# A Helical Minibinder on the Loops of a DUF1540 Protein

The surface covered on this DUF1540 domain-containing protein is made almost entirely of loops. They offer aromatic and aliphatic side chains, interspersed with polar groups and backbone available for hydrogen bonding. An 83-residue minibinder lies across them, using mainly its second and third helices.

Target sequence: MTTAMEMPRVQECVVAACAYNHTGDCHAFAITIGSTDHAHCHTFVEMPVRGGIDTMIAQVGACQRSDCRHNADLECHAPAIRVGPDNDMADCMTYASR

Starting binder: NNSNFDIDKALERAKKLRKEAEELLKKVSPSKKIKVDQLIEIAVQLIQYLKNFKDIGISLEELERIVDINLYIYEKIKKEVLN

Structure prediction before any mutation:
């Protein structure tokens, strides 16, 4: 039995237009956040289709926003994250600079 | 009631799509890089669904539906990148 990665889950995503958002939950397998200068969700896809698996809640697979206080070695160590809108994109709202 | 869905063939296709998107990333203008990042994420997600569907606990029919939907999403975004 391999030890499961203790990655934070997406507790809530209020970006309802995303193909992986089903009623406020993210049903992607995992998400990637940002680059060094933004906290956008790379997994966000604005499309009126159901792209995720209803029984999954996505984990944060990687975060490239290295100046976030929750980021260590490009991994998020927050208990969970929330994703919300930022203009035409979806952003990690749990981001907090050091 | 198994479908005609071939997991190994779908996985091979998803790996080819990831490689295609990674190569597109090297060639596209900066304005298109976000969309190509989306293509990479979709292809990786397809690979993960196909490798882990038993652990996820979904049927082959549900796996086929999710794969078909994500291939559709991939193609739509790719057309936007190439236009």
């Amino acid at each position: 039995m391999t030890t499961a990665m203790e990655m934070p889950r997406v507790q809530e995503c209020v970006v309802a237009a995303c193909a992986y958002n089903h009623t406020g939950d993210c049903h992607a397998f995992a998400i990637t956040i940002g680059s060094t200068d933004h906290a956008h969700c790379h997994t966000f896809v604005e499309m009126p289709v159901r792209g995720g698996i209803d029984t999954m809640i996505a984990q944060v697979g990687a975060c490239q926003r290295s100046d976030c206080r929750h980021n260590a070695d490009l991994e998020c160590h927050a208990p969970a994250i929330r994703v919300g809108p930022d203009n035409d994109m979806a952003d990690c709202m749990t981001y907090a600079s050091r | 009631n198994n479908s005609n869905f071939d997991i190994d063939k779908a996985l091979e296709r998803a790996k080819k799509l990831r490689k295609e998107a990674e190569e597109l990333l090297k060639k596209v203008s900066p304005s298109k890089k976000i969309k190509v990042d989306q293509l990479i994420e979709i292809a990786v997600q397809l690979i993960q669904y196909l490798k882990n569907f038993k652990d996820i606990g979904i049927s082959l029919e549900e796996l086929e539906r999710i794969v078909d939907i994500n291939l559709y999403i991939y193609e739509k975004i790719k057309k936007e990148v190439l236009n």

All structures and effects described here come from a structural model and are plausible predictions, unverified by experiment.

Initially, helix 2 runs past target Phe29 and Thr43, while helix 3 follows the target segment from Val45 to Ile53. Every mutation is in the binder, and each mutant is compared with its parent, the best design up to that point.

## Glu41→Pro

Predicted affinity is essentially unchanged. Glu41, in helix 2, hydrogen-bonds to target Thr32 and Thr43 and rests against His42, whereas proline only grazes His42 and Thr43. The glutamate's bonds therefore seem to contribute little, perhaps because water satisfies these groups equally well. The parent is retained.

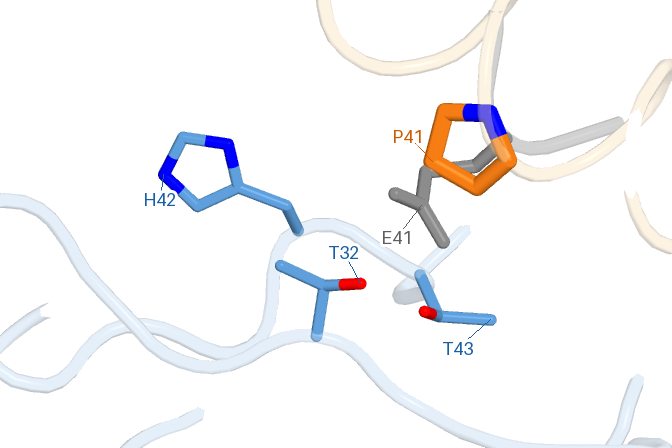
Glu41→Pro beside target Thr32, His42 and Thr43, with the old side chain gray, the new one orange and target residues blue. These views use one predicted model apiece and draw its polar contacts as dashes; a bond that most other predictions lack is treated as absent in the text.

## Gln48→Ile and Tyr49→Leu

This mutant is expected to be a much weaker binder. In the parent, both helix 2 residues lie against target Phe29, and Tyr49 also reaches Ile53. The mutant has no reliable placement on the target. Losing the broad aromatic ring may matter, but the mutations cannot be judged separately.

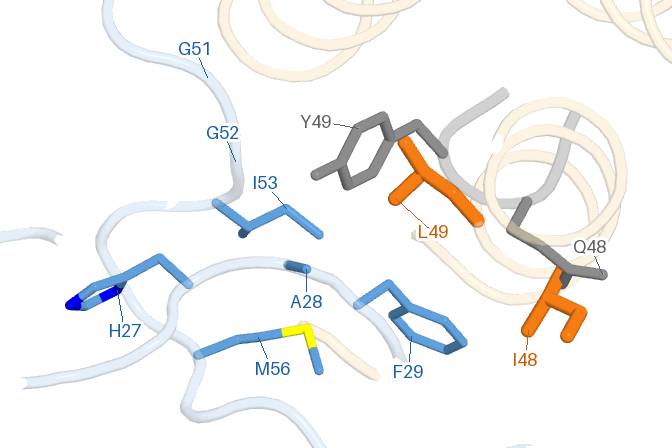
Gln48→Ile and Tyr49→Leu near target Phe29 and Ile53.

## Ile69→Lys and Ile77→Leu

Predicted affinity is lower. In helix 3, Ile69 contacts target Val49 and Arg50, while lysine merely brushes Arg50, a neighbor of like charge. Leucine at 77 trades target Val45 for Met47. Binder Gln45 also loses its hydrogen bond to target Tyr20, and new contacts elsewhere apparently fail to compensate.

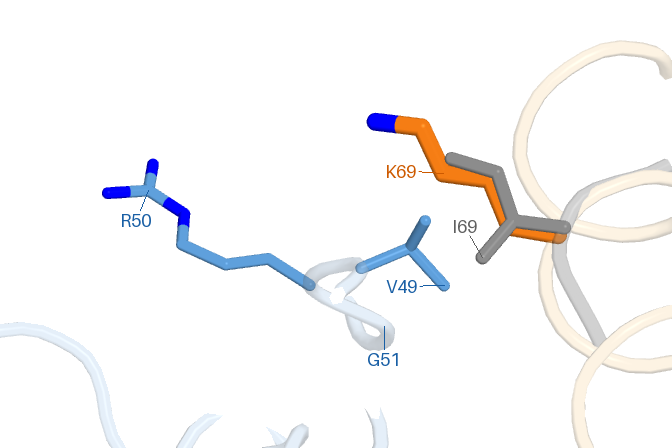
Ile69→Lys beside target Val49, Arg50 and Gly51.

## Leu63→Ala and Ile69→Asp

A weaker binder is expected, and its position on the target is uncertain. Aspartate might seem to complement target Arg50, but it removes the hydrocarbon that covers Val49. Leu63 has no persistent target contact, though shortening it could affect the binder's own packing.

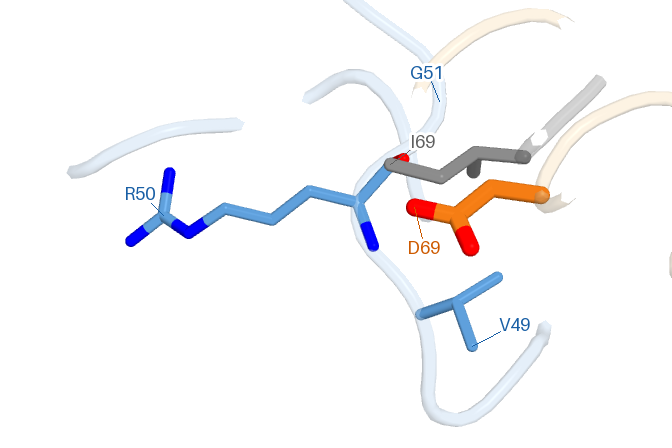
Ile69→Asp beside target Val49, Arg50 and Gly51.

## Ile66→Tyr and Ile73→Leu

Predicted affinity falls sharply, and no dependable complex emerges. In the parent's third helix, Ile66 meets target Gly52 and Ile53, and Ile73 nestles among Val45, Met47 and Val49. Tyrosine may be too large so near the target backbone, or leucine's different branching may spoil the fit.

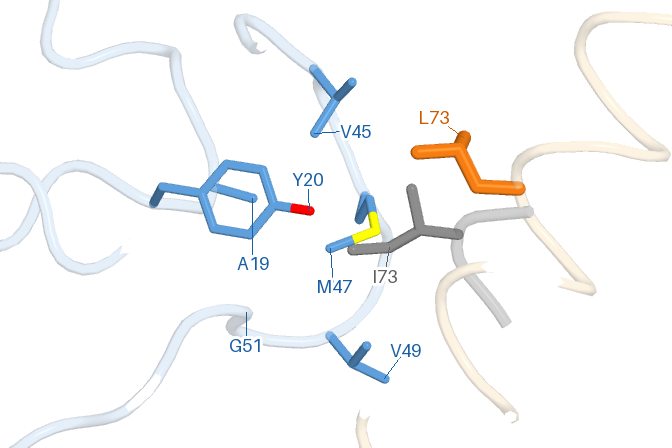
Ile73→Leu among target Val45, Met47 and Val49.

## Ile58→Ala

The mutant is expected to bind about as well as the parent, which stays in place. Position 58 lies in the loop between helices 2 and 3, and alanine still touches target Ile53, so a methyl group seems sufficient. Binder Ile56 gains a backbone hydrogen bond to target Thr55, while binder Glu62 approaches the like-charged target Asp54.

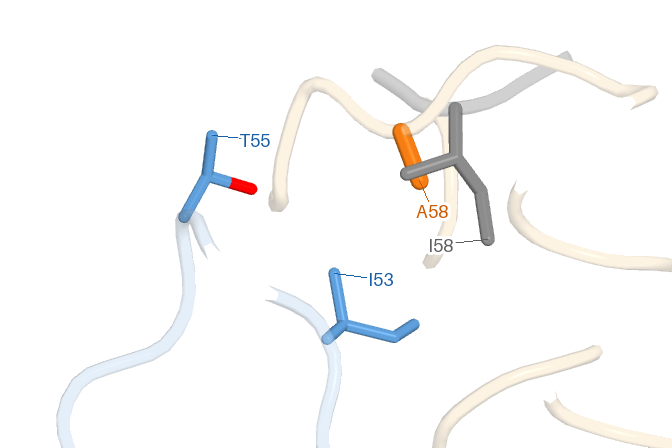
Ile58→Ala near target Ile53 and Thr55.

## Glu41→Arg and Ile42→Met

Predicted affinity is far lower, with no trustworthy binding arrangement. In the parent, Glu41 bonds to target Thr32 and Thr43, and Ile42 only skims Tyr20 and Val45. Since proline is tolerated at 41, crowding by either longer side chain, or the new positive charge, is a likelier cause than the lost bonds.

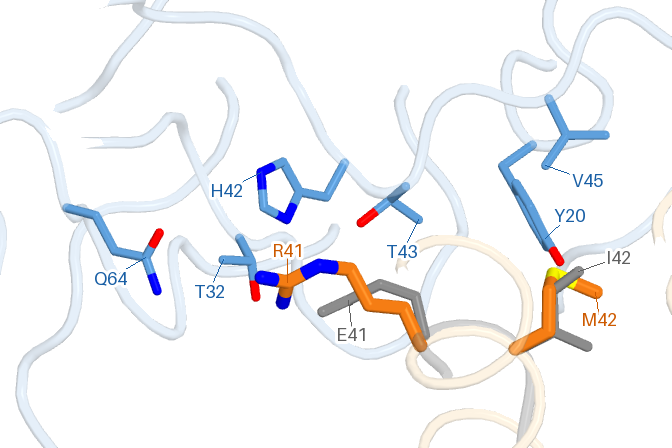
Glu41→Arg and Ile42→Met, overlaid on the parent's pose, near target Tyr20, Thr32, His42 and Thr43.

## Ile66→Val

This mutant is expected to be a stronger binder and becomes the parent. Valine keeps isoleucine's contacts with target Gly52 and Ile53, so the contacts alone do not explain the gain. Removing one carbon may let helix 3 settle more comfortably against the loop.

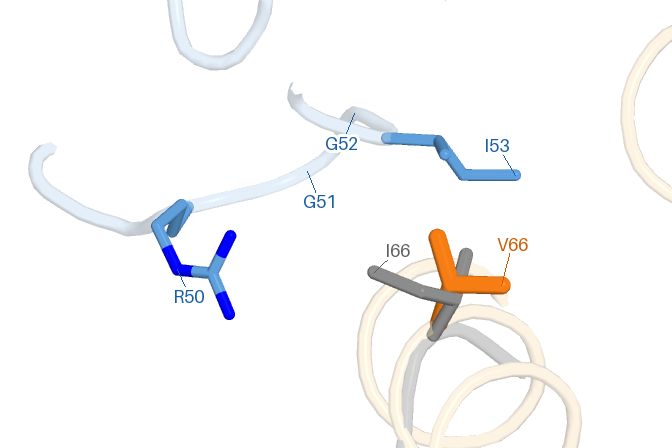
Ile66→Val beside target Gly52 and Ile53.

## Ile58→Asp

Predicted affinity drops steeply, and the model cannot place the binder with confidence. Because alanine is accepted here, reduced size is an unlikely cause. Aspartate probably brings unwelcome charge to the spot where isoleucine covers target Ile53, close to the acidic Asp54.

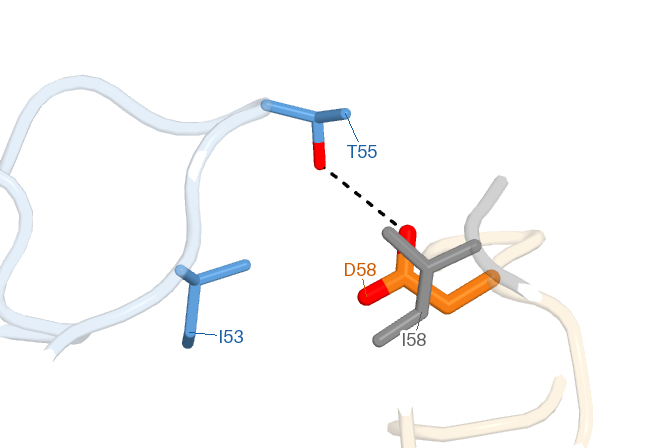
Ile58→Asp near target Ile53 and Thr55.

## Gln48→Trp and Asn70→Thr

A much weaker binder is expected. Tryptophan keeps glutamine's contact with target Phe29, but threonine loses the hydrogen bonds that Asn70 makes from helix 3 to target Tyr20 and the Gly51 backbone. Binder Gln45 and Tyr49 also lose bonds to the target backbone. The damage may stem from this disrupted polar network, the bulky indole, or both.

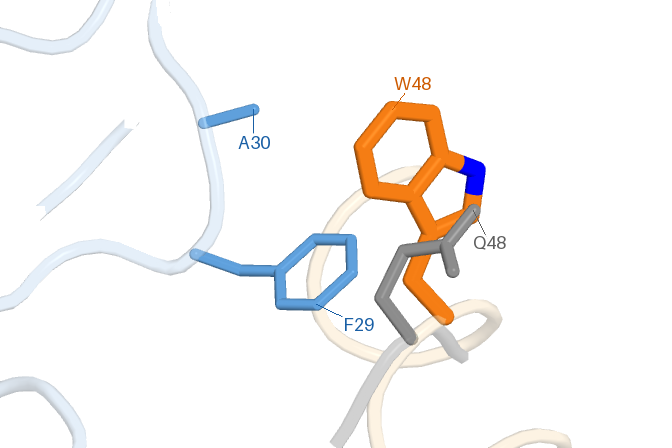
Gln48→Trp beside target Phe29 and Ala30.

## Gln48→Met and Tyr49→Trp

Predicted affinity is higher, and both mutations are carried forward. Methionine maintains the contact with target Phe29. Tryptophan gives up tyrosine's hydrogen bond to the target His27 backbone and its contact with Met56, but spans Ala28, Phe29, Gly52 and Ile53. An indole bridging these loops plausibly helps, though methionine may share the credit.

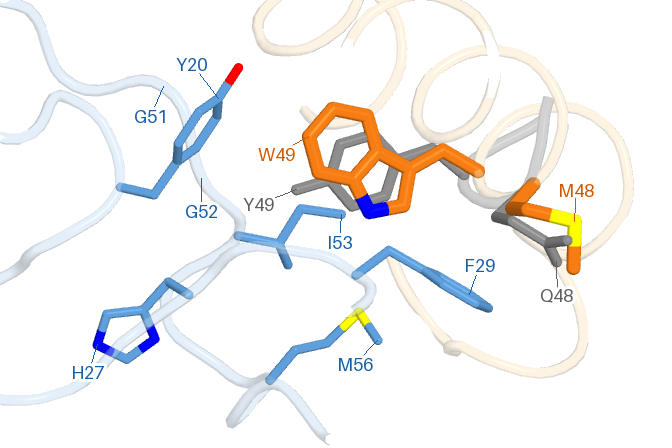
Gln48→Met and Tyr49→Trp near target His27, Phe29, Gly52 and Ile53.

## Arg65→Thr and Ile69→Tyr

The mutant is expected to bind much more weakly. In the current parent, Arg65 reaches from helix 3 to hydrogen-bond with the backbone of target Arg50 and Gly52, despite the nearby positive charge. Threonine makes no lasting contact. Tyrosine at 69 leans on target Arg50 instead of Val49, so both polar and nonpolar contacts are forfeited.

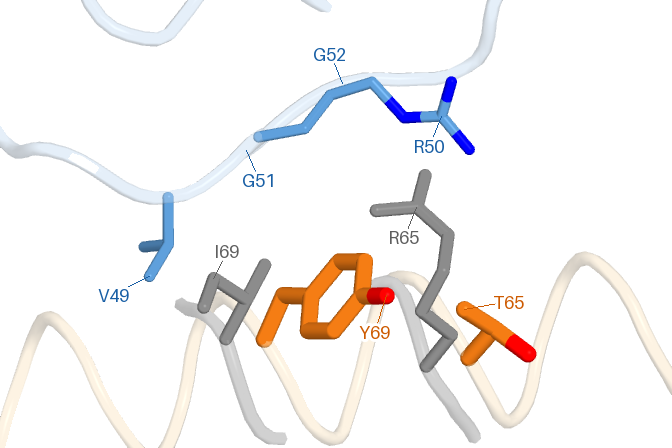
Arg65→Thr and Ile69→Tyr beside target Val49, Arg50 and Gly52.

## Gln38→Trp and Gln45→Trp

Predicted affinity is much lower, and the binder's placement becomes unreliable. Both glutamines project from helix 2: Gln38 bonds to the target Phe44 backbone, and Gln45 to Tyr20 and the Phe29 backbone. Large, rigid indoles probably cannot reproduce such close polar contacts, although either could be responsible.

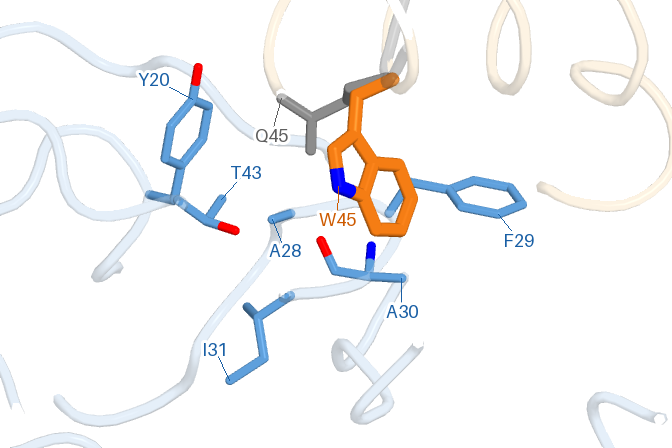
Gln45→Trp, overlaid on the parent's pose, near target Tyr20, Ala28 and Phe29.

## Gln38→Glu and Asn70→Met

This pair is expected to make a far weaker binder. The binder adopts a different pose, in which glutamate just reaches target His42 and methionine has no steady partner. Neither side chain can donate hydrogen bonds as the original amides can, which may explain the lost links to target Phe44, Tyr20 and Gly51.

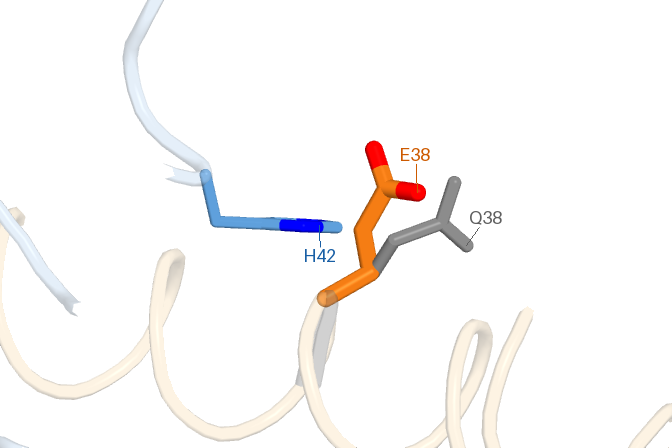
Gln38→Glu near target His42, with the parent overlaid on the mutant's pose.

## Arg65→Ile and Lys76→Leu

Predicted affinity declines greatly. Leucine preserves the contact of Lys76 with target Met47, whereas isoleucine abandons the arginine's bonds to the target Arg50 and Gly52 backbone. Together with the earlier threonine mutant, this suggests that those bonds outweigh the charge repulsion, though neither mutant isolates position 65.

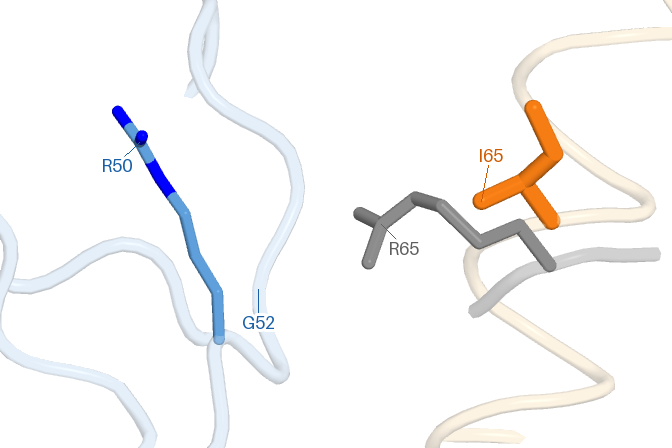
Arg65→Ile beside target Arg50 and Gly52.

## Ile58→Arg and Tyr72→Ala

The expected result is a weaker binder. Arginine fails to keep isoleucine's contact with target Ile53, and alanine loses the contact of Tyr72, in helix 3, with target Met47. Binder Val66 also leaves target Gly52. Reduced nonpolar coverage is a reasonable explanation.

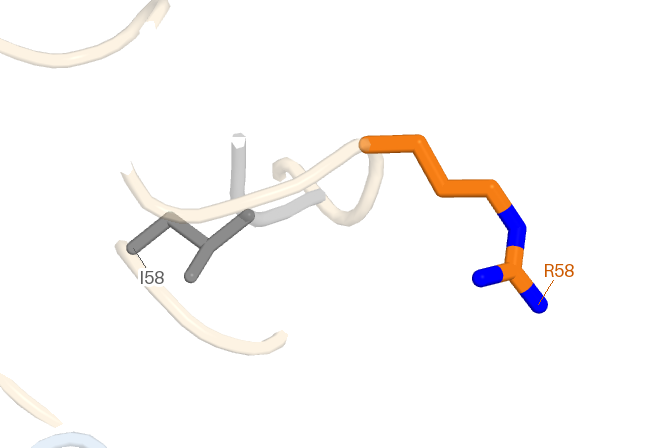
Ile58→Arg, with the parent overlaid on the mutant's pose and no target residue near enough to draw.

## Gln45→Asn and Val66→Ala

Predicted affinity is higher, and this mutant becomes the parent. Asparagine relinquishes target Tyr20 and Ala28 but hydrogen-bonds to the backbone of both Phe29 and Ala30. Alanine keeps target Ile53 while releasing Gly52. Shorter side chains may allow a closer approach, consistent with the earlier valine result, but their individual contributions are unknown.

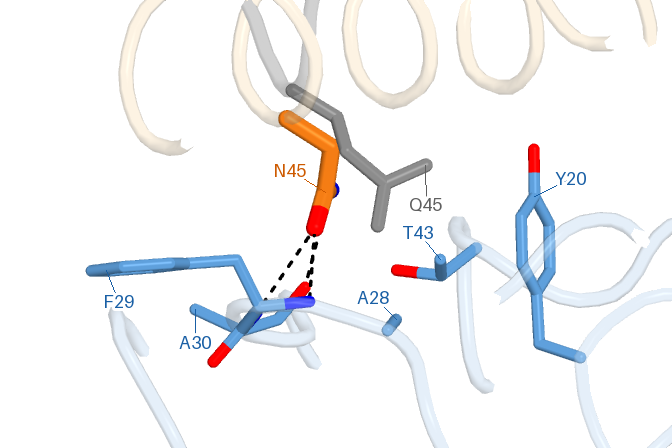
Gln45→Asn near target Tyr20, Ala28, Phe29 and Ala30.

## Trp49→Ile

This single mutation is expected to give a much weaker binder. Isoleucine still touches target Phe29 and Ile53, but misses Ala28 and Gly52. Binder Arg65 also loses its bonds to the target backbone, and binder Ile69 leaves target Val49. The indole thus appears to support the fit of helix 3 as well as supplying its own contacts.

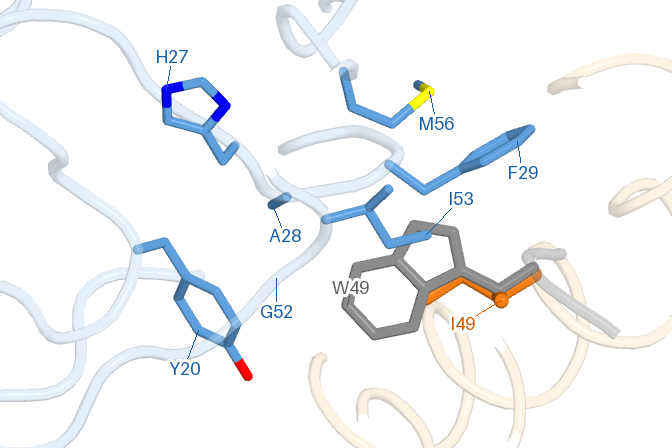
Trp49→Ile among target Ala28, Phe29, Gly52 and Ile53.

## Trp49→Ile and Asn52→Trp

Predicted affinity is again far below the parent's. Tryptophan at 52, a turn along helix 2, retains asparagine's contact with target Phe29 and adds Met1. Yet Ile49 still misses target Ala28 and Gly52, and binder Arg65 again loses its backbone partners. The relocated indole apparently cannot replace one that bridges the loops.

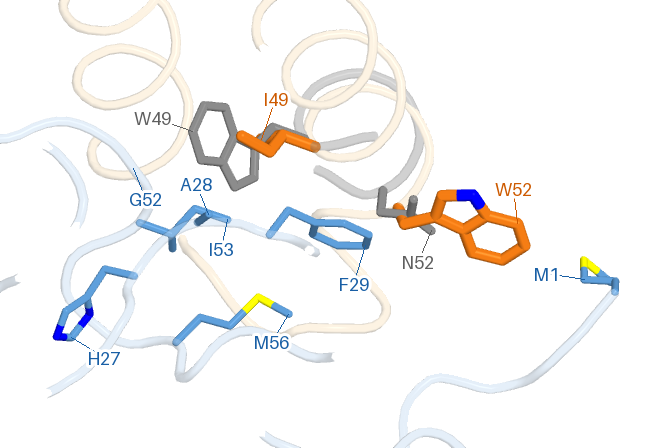
Trp49→Ile and Asn52→Trp near target Met1, Phe29 and Ile53.

## The resulting design

The best design is the Gln45→Asn, Val66→Ala mutant. Relative to the start, it carries Gln45→Asn, Gln48→Met, Tyr49→Trp and Ile66→Ala. It is expected to be a much stronger binder, and its interface is modelled with confidence.

Final binder: NNSNFDIDKALERAKKLRKEAEELLKKVSPSKKIKVDQLIEIAVNLIMWLKNFKDIGISLEELERAVDINLYIYEKIKKEVLN

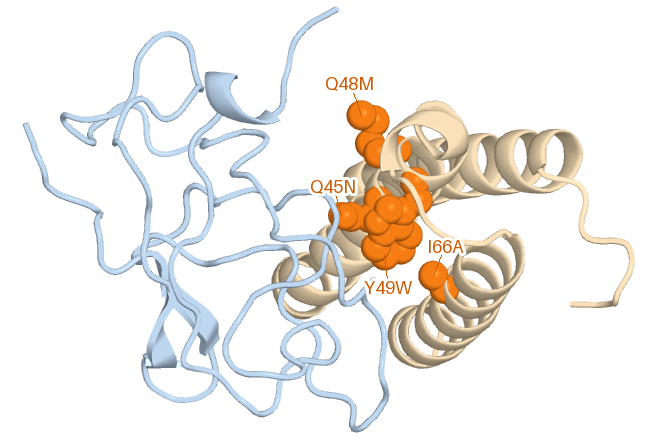
The final complex, with the target pale blue, the binder pale orange and side chains that differ from the start as orange spheres.

## What this surface asks of a binder

The predictions favor a large aromatic side chain at binder position 49, with tryptophan bridging target Phe29 and Ile53 and methionine alongside at 48. They favor a small nonpolar residue at 66, and an uncharged one at 58, where isoleucine or alanine serves. Isoleucines at 69, 73 and 77 cover the hydrophobic stretch of target Val45, Met47 and Val49.

Around these contacts, the favored design bonds to the target's loop backbone through amides at 38, 45 and 70 and arginine at 65, although the evidence comes from paired mutations. The hydrogen bonds of binder Glu41 appear dispensable.

The clearest things to avoid are isoleucine at 49 and aspartate at 58. Paired mutants also caution against bulky rings at 45 or 66, charged or aromatic residues at 69, and replacing the hydrogen-bond donors that reach the target backbone with side chains that cannot.